Designing a minibinder against a Rhodoblastus acidophilus immunity protein

The site on this target, an Immunity protein 35 domain-containing protein from Rhodoblastus acidophilus, posed a problem of mixed chemistry. It consisted largely of loops and helical segments in which nonpolar side chains lay beside charged ones and exposed peptide groups. A binder had to cover the greasy patches without stripping water from polar atoms and leaving them unpaired.

Target sequence: MARGTLTTPLVACLIYLVCQSWSLAMDKITIEQARAIASENLNEDHSSEIVLVPGKERQYPFGWVFFGAPKKFLETGDLKYEVPGLGPLVVEFDGSVHPLTTSGSPDSVVAAYLQSWRARQERRNTP

Starting minibinder, 71 residues: SQYDWLLPWFVYFFGDPEEGRERYNEFIEAVKNGNKEEALKVFEDSMKHGEGSMYYDRYVKIYEQLKKDLQ

Folding the sequences together gives this model.
């Protein structure tokens, strides 16, 4: 047997199969990764630092929903530091980001998103 | 003005940002002229355009603070 030829192809194949298995198992990001993605999204175009509101994140069949608020507002409670227009922020298990409307209560807006998401899943599952 | 922070709120509630800025300018002029009742009226009428928003409770809180500050 040539040294390295059998070992090298076998190792590459095993690495590929393990990576494929891990890729399938890792299709879902962790909540820590989702928080980082949400934080980055919220701060793309703001002049003040936006942070995730503690205790407001929730998990859903599609991923998570986060809420942002200005850091200074959370520290002081002073409405002068709050900004309007930060709606529920969806981060799906694949890492995609979907800012939701502020036209409605958070509960109603997220429920509508979930309903729309379920309908899209049904279409994909019914060729 | 001590109310520069209100501009984003006026702009946010209108489907036409130009109208929101116009109402903000009316508010600021009323404050500058000492017309506190008129300033409160402009804000109150404007916040009604935000009915249904997840932020409407903040409009109510801001309005109550303005009532104390201007009266």
């Amino acid at each position: 047997m040539a040294r390295g030829t059998l070992t090298t192809p076998l190792v590459a194949c095993l690495i590929y199969l393990v990576c494929q298995s891990w890729s399938l198992a890792m299709d879902k990001i962790t909540i820590e990764q989702a928080r980082a993605i949400a934080s980055e999204n919220l701060n793309e175009d703001h002049s003040s630092e936006i942070v995730l509101v503690p205790g407001k994140e929730r998990q859903y069949p599609f991923g998570w929903v986060f809420f942002g608020a200005p850091k200074k507002f959370l520290e002081t409670g002073d409405l002068k530091y709050e900004v309007p227009g930060l709606g529920p922020l969806v981060v799906e298990f694949d890492g995609s980001v979907h800012p939701l409307t502020t036209s409605g209560s958070p509960d109603s807006v997220v429920a509508a998103y979930l309903q729309s998401w379920r309908a899209r899943q049904e279409r994909r599952n019914t060729p | 003005s001590q109310y520069d922070w209100l501009l984003p709120w006026f702009v946010y509630f209108f489907g036409d940002p130009e109208e929101g800025r116009e109402r903000y300018n009316e508010f600021i002029e009323a404050v500058k002229n000492g017309n506190k009742e008129e300033a409160l009226k402009v804000f109150e009428d404007s916040m009604k355009h935000g009915e249904g928003s997840m932020y409407y409770d903040r409009y109510v809180k801001i309005y109550e603070q303005l009532k104390k500050d201007l009266q």

At the start, the binder's first helix laid W5, P8, W9 and Y12 along the target stretch from K80 to G85, with Y12 also hydrogen bonding to target T102. A binder loop carrying G52, M54 and Y55 formed hydrogen bonds to the backbone of target L86, T102 and G104. From the binder's fourth helix, R58 made a salt bridge with target E82, while K61 and I62 rested on target L79. All structures and binding effects described here, however plausible, were computed and not measured.

Round 1. K61Q, in the binder's fourth helix, outperformed the starting design in silico by a wide margin and became the current lead. Glutamine lay against target L79 as lysine had, and binder R58 gained contact with target F73. Removing a positive charge beside a nonpolar patch may have helped, though the contacts changed little for so large an effect.

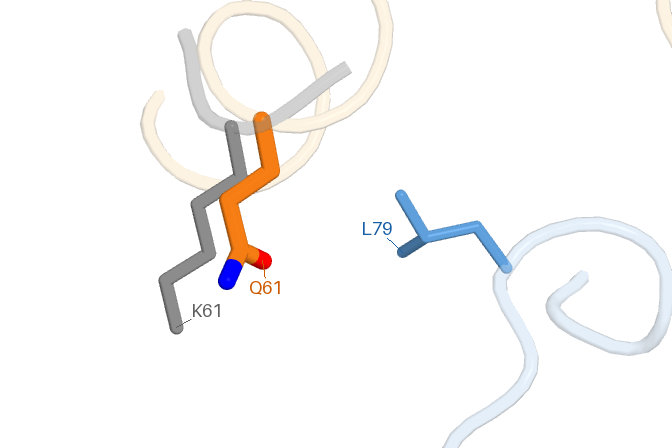
K61Q beside target L79, with the old side chain in gray, the new one in orange and the target's residues in blue. These views use one predicted model apiece and draw its polar contacts as dashes; some don't hold up in repeat predictions, and the text doesn't count them.

Round 2. With W9M in the first helix, computed binding went down sharply, and the mutation was dropped. Tryptophan had covered target E82, V83 and P84, whereas the methionine variant could not be placed reliably on the target. A flexible chain was probably a poor substitute for a flat ring against this proline-containing stretch.

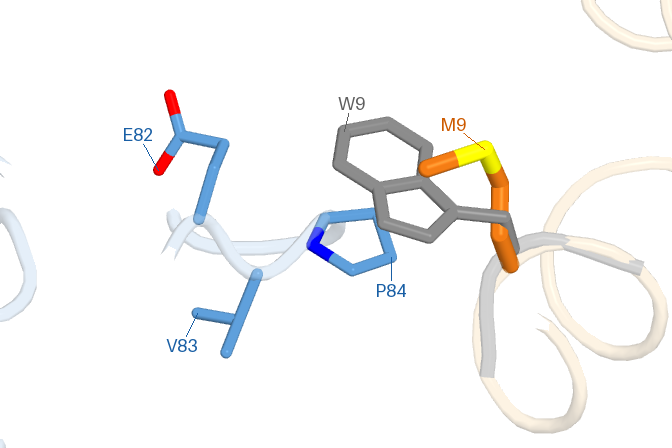
W9M overlaid on the earlier design's pose, near target E82, V83 and P84.

Round 3. Pairing W9M with R58Q in the fourth helix was computed to be strongly unfavorable. The pair removed both the ring over target P84 and the salt bridge to target E82, and no dependable complex emerged. Since W9M alone had done similar damage, the round said little about R58Q.

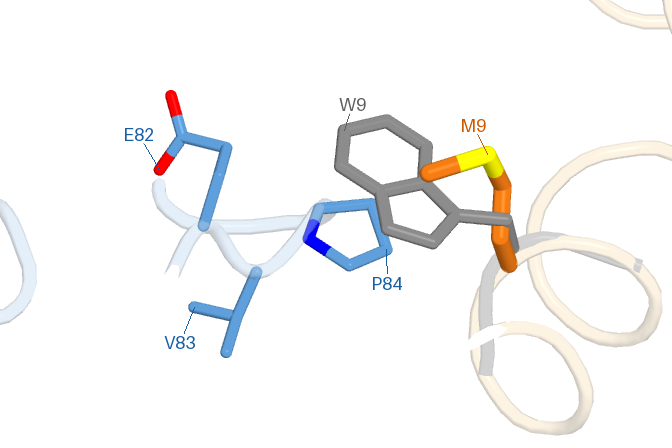
W9M from the double mutant, superimposed on the earlier pose with target E82, V83 and P84.

Round 4. W9F and D69E together were expected to enhance affinity, and both were carried forward. Phenylalanine kept the contacts with target E82, V83 and P84, suggesting that a smaller ring sufficed. Position 69, in the fourth helix, had no lasting contact before or after. Binder M54 gained target S105 and binder Q65 reached target L79, while binder Y55 left target P84 and G85. Neither mutation could be credited alone.

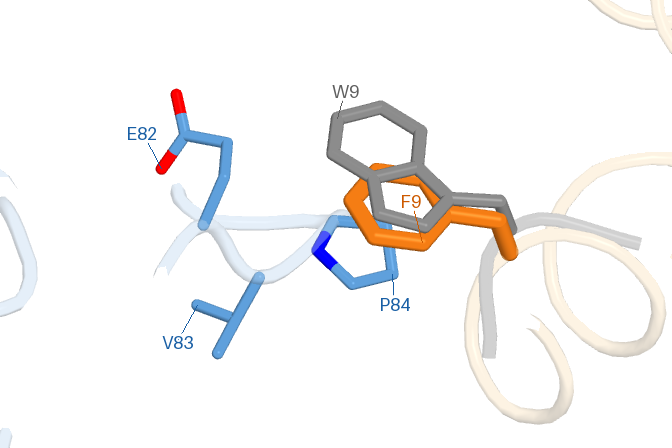
W9F next to target E82, V83 and P84.

Round 5. F9L combined with the loop mutation Y55W underperformed the current lead in silico. Leucine touched only target P84, giving up E82 and V83. Tryptophan preserved the hydrogen bond to the backbone of target L86 and the contact with T102, but no longer packed against L86. Either loss of packing could have contributed, and neither mutation was kept.

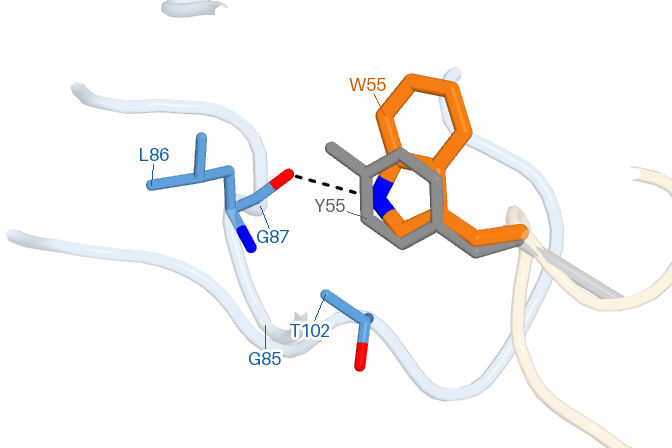
Y55W among target G85, L86, G87 and T102.

Round 6. Computed binding went down steeply with W5F, in the first helix. Tryptophan had spanned target L79 and K80, but phenylalanine reached only K80. Farther away, binder M54 lost target P88, G104 and S105. The larger ring may therefore have helped seat the whole binder, and it stayed.

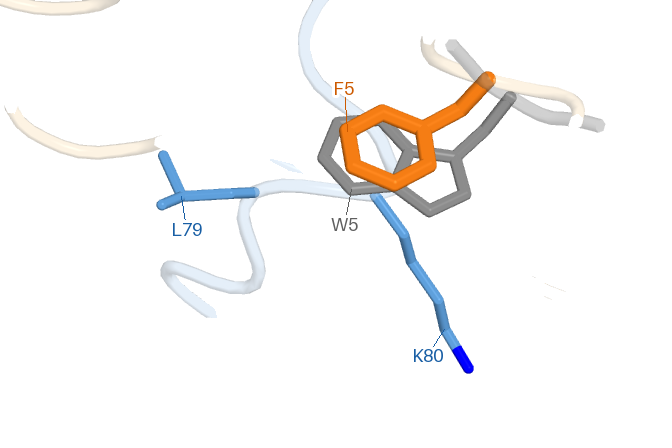
W5F alongside target L79 and K80.

Round 7. P8R in the first helix and G50V in the third were computed to be favorable, giving a new lead. Proline had simply rested on target P84; arginine kept that contact and added hydrogen bonds to the backbone of target K80 and E82, whose carbonyl oxygens suit its donor groups. Binder Y59 also met target P84. Position 50 made no steady contact with the target, although replacing glycine might have stiffened its helix. The two contributions were not separated.

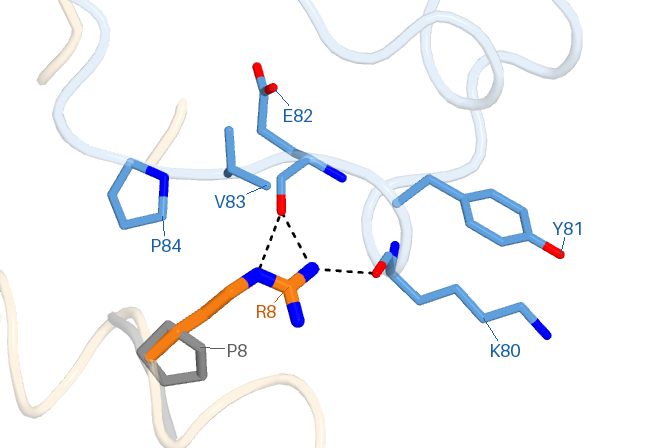
P8R with the target stretch from K80 to P84.

Round 8. The combination of R8V and the loop mutation M54H was expected to reduce affinity greatly. Valine retained target P84 but could not supply arginine's hydrogen bonds. Methionine had nestled among target P88, T102, G104, S105, P106 and V109, with its backbone bonded to T102 and G104; histidine touched only S105 and P106. Binder G52 and Y55 also lost their hydrogen bonds, suggesting that the entire loop had loosened.

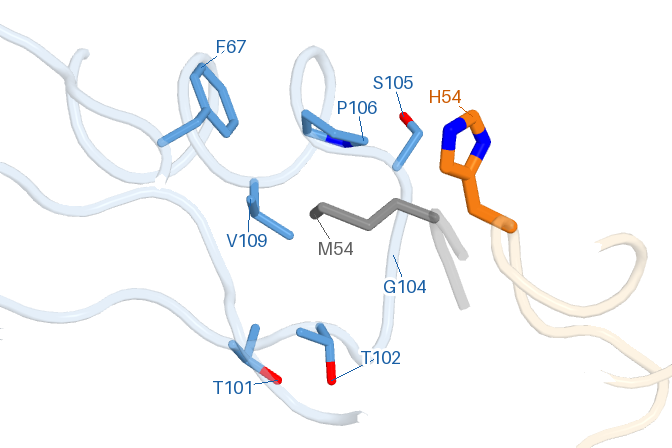
M54H amid target F67, T101, T102, G104, S105, P106 and V109.

Round 9. F9W with M54Q underperformed heavily in silico. Tryptophan met the same target residues as phenylalanine. Glutamine preserved the backbone pairing and added a hydrogen bond to the backbone of target L86, but lost packing against P88, G104, S105 and V109. New hydrogen bonds also appeared elsewhere along the binder loop. They apparently did not repay the lost packing, although the return to tryptophan may have shared the blame.

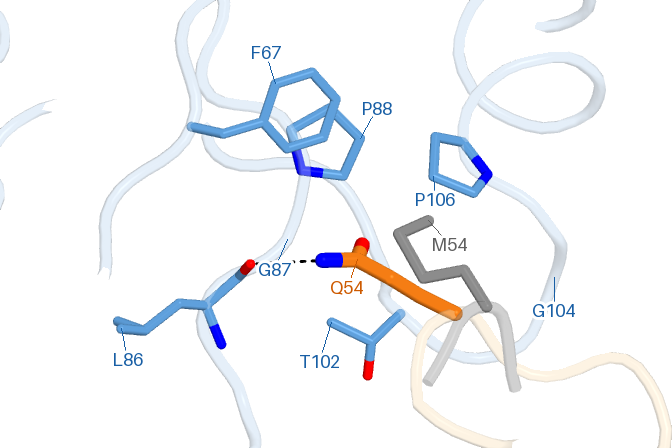
M54Q surrounded by target F67, L86, G87, P88, T102, G104 and P106.

Round 10. On its own, R58F was computed to be highly unfavorable. Phenylalanine still lay against target F73 and E82 and even reached L79, but the salt bridge was gone. Binder F9 also lost target V83, and binder Q61 lost target L79. Covering a carboxylate with a nonpolar ring while removing its counter-charge was the likely cost.

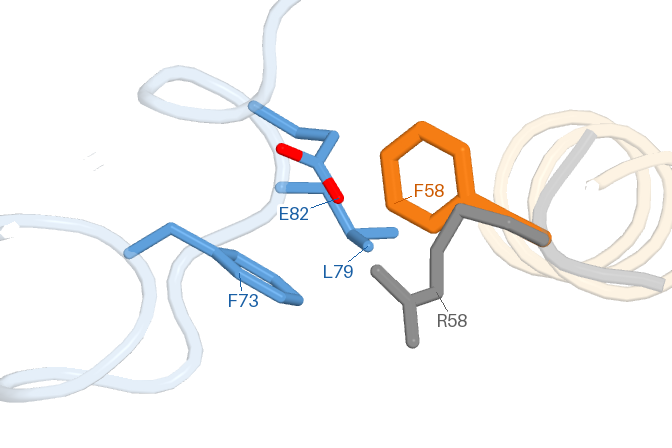
R58F facing target F73, L79 and E82.

Round 11. F9Y added just a hydroxyl group, yet computed binding went far down. Tyrosine hydrogen bonded to the backbone of target L79 and stayed on P84, but left E82 and V83. The hydrogen bond from binder Y12 to target T102 disappeared as well. Satisfying the hydroxyl seemed to have pulled the ring from its seat and disturbed its neighbors.

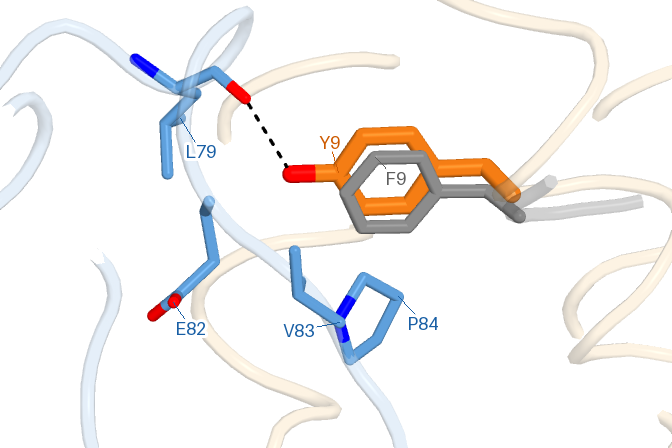
F9Y near target L79, E82, V83 and P84.

Round 12. A large reduction in affinity was expected from F9M with R58W. The ring over target E82, V83 and P84 and the charge paired with E82 were both removed, and no trustworthy binding arrangement was found. This agreed with the earlier methionine variants at position 9, but left the share of R58W unknown.

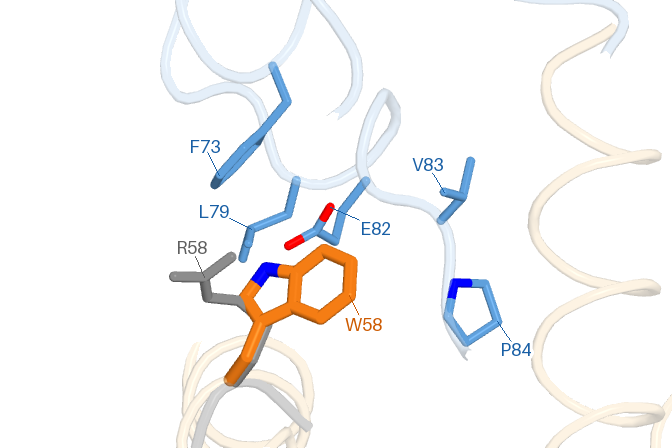
R58W laid onto the earlier design's pose, with target F73, L79, E82, V83 and P84.

Round 13. Y12N in the first helix and Q65W in the fourth underperformed the current lead in silico. The shorter asparagine kept target P84 but lost G85 and the hydrogen bond to T102. Despite its bulk, tryptophan only grazed target L79 and K80, where glutamine had packed against L79. Both positions gave up contact, so either could have been responsible.

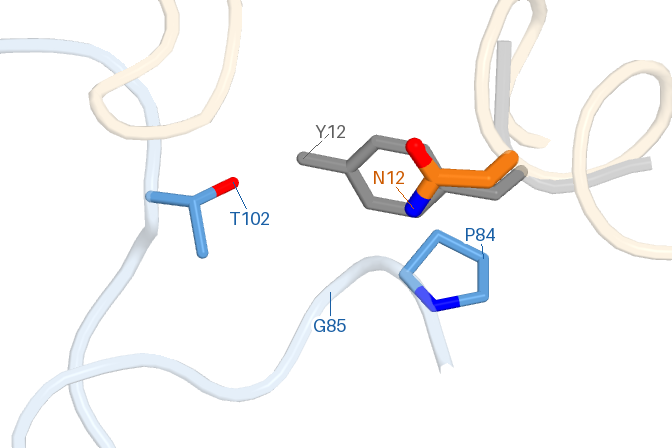
Y12N beside target P84, G85 and T102.

Round 14. Introducing Y12E and R58D together was computed to be very unfavorable. The variant had no reliable placement, so its contacts could not be read. It lacked the tyrosine that had bonded to target T102, and it put an acid where arginine had paired with target E82. Repulsion between those carboxylates was a plausible cause.

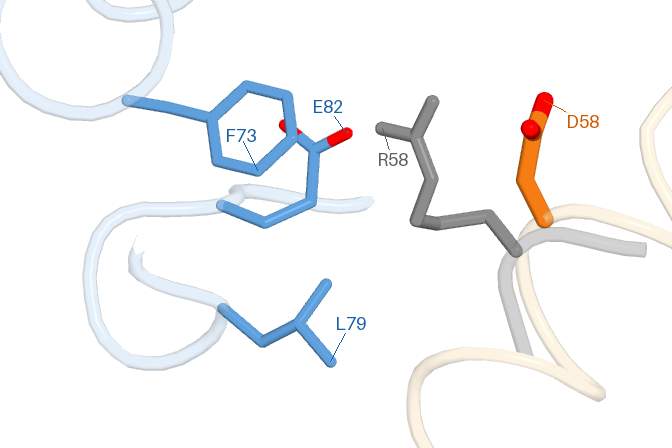
R58D superimposed on the earlier pose, near target F73, L79 and E82.

Round 15. With R8P and Y12E, computed binding was essentially unchanged, and the current lead was retained. Both new residues touched target P84, but the hydrogen bonds from these positions to target K80, E82 and T102 vanished. The contacts did not explain this tolerance. It suggested that those bonds were dispensable in this combination, and that R58D had been the main liability in round 14.

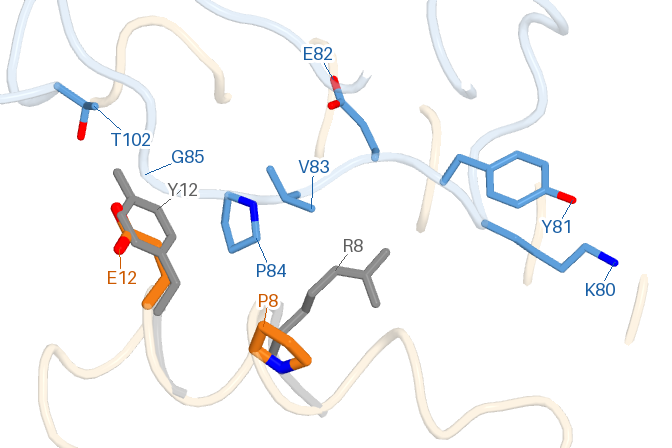
Y12E and R8P with target K80 through G85 and T102.

Round 16. Q61I was expected to reduce affinity substantially. Isoleucine contacted target L79 just as glutamine had, but binder F9 lost target V83 and binder M54 lost target G104 and V109. The branched side chain may have shifted the binder's seating. With lysine and isoleucine both predicted to be much poorer, this position appeared to prefer a neutral, polar residue.

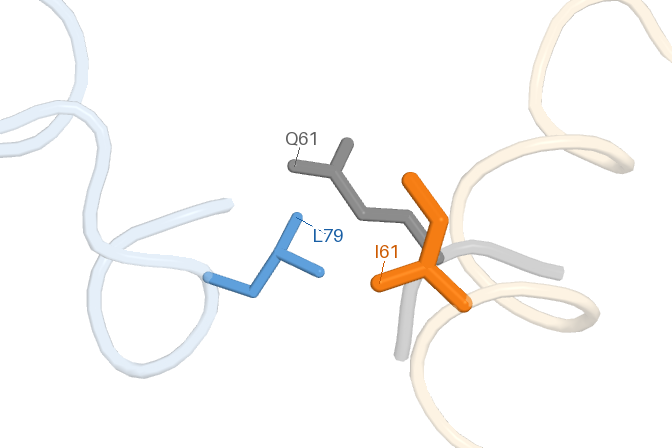
Q61I next to target L79.

Round 17. R8F markedly underperformed in silico. Phenylalanine stayed on target P84 without bonding to the backbone of K80 and E82, while binder M54 lost target V109 and binder Q61 lost target L79. Because proline had lacked the same hydrogen bonds in round 15, their absence was an incomplete explanation; a bulky nonpolar ring may also have fitted poorly here.

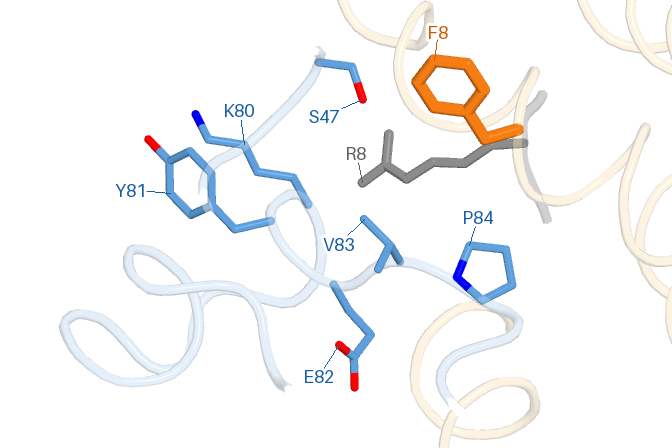
R8F with target S47 and K80 through P84.

Round 18. Computed binding went down drastically with M54V, and the variant had no credible docked position. Methionine had reached target P88, P106 and V109 while pairing its backbone with T102 and G104. Valine, short and branched close to the main chain, probably could not fill that space and may have distorted the loop.

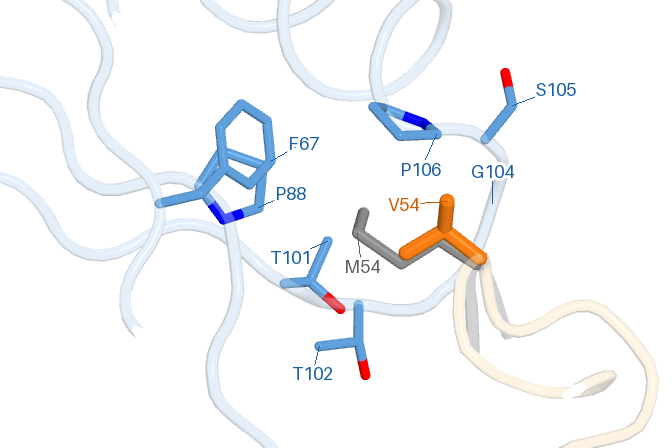
M54V overlaid on the earlier pose, among target F67, P88, T101, T102, G104, S105 and P106.

Round 19. M54H alone was computed to be unfavorable and was not kept. Histidine held the backbone bond to target T102 and packed against T102 and P106, but lost methionine's other contacts. Neither it nor binder G52 bonded to target G104 any longer. A rigid, polar ring seemed to fit this hollow less well. The setback was milder than in round 8, implying that R8V had added to the damage there.

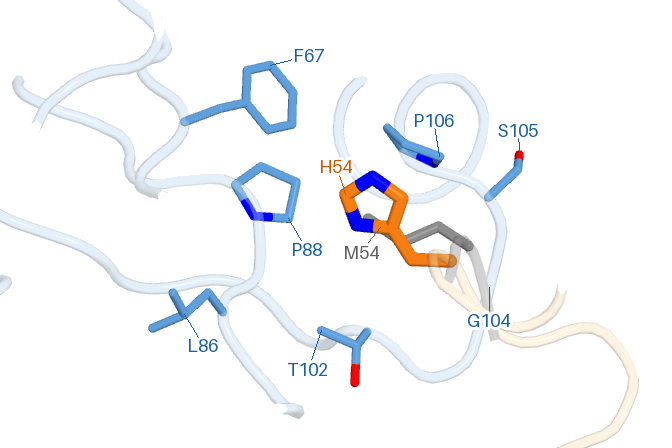
M54H near target F67, L86, P88, T102, G104, S105 and P106.

The best design overall was the lead from round 7, carrying P8R, W9F, G50V, K61Q and D69E. It far outperformed the starting design in silico, and its interface was predicted with confidence.

Final sequence: SQYDWLLRFFVYFFGDPEEGRERYNEFIEAVKNGNKEEALKVFEDSMKHVEGSMYYDRYVQIYEQLKKELQ

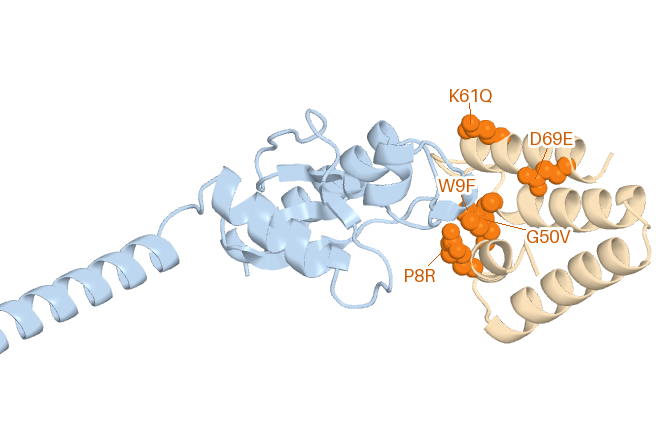
The final complex, with the target in pale blue, the binder in pale orange and the side chains that differ from the start as orange spheres.

Taken together, the predictions favored an interface carried by binder positions 5, 9, 54, 58 and 61. In the first helix, they preferred tryptophan at 5 across target L79 and K80, and an aromatic ring without a hydroxyl at 9, phenylalanine in the best design, over target E82 to P84. In the loop, they favored a long, flexible, nonpolar methionine at 54, with its backbone paired to target T102 and G104. In the fourth helix, they favored arginine at 58 opposite target E82 and neutral glutamine at 61 beside target L79. Binder R8 and Y12 supplied hydrogen bonds, but could be exchanged together for proline and glutamate at little predicted cost.

The predictions argued against a smaller ring at binder position 5, phenylalanine and probably valine at 8, methionine or tyrosine at 9, short or polar residues at 54, loss of the positive charge at 58, and lysine or isoleucine at 61. An added hydrogen bond or a greasier side chain tended to be disfavored when it came at the expense of existing packing or the salt bridge.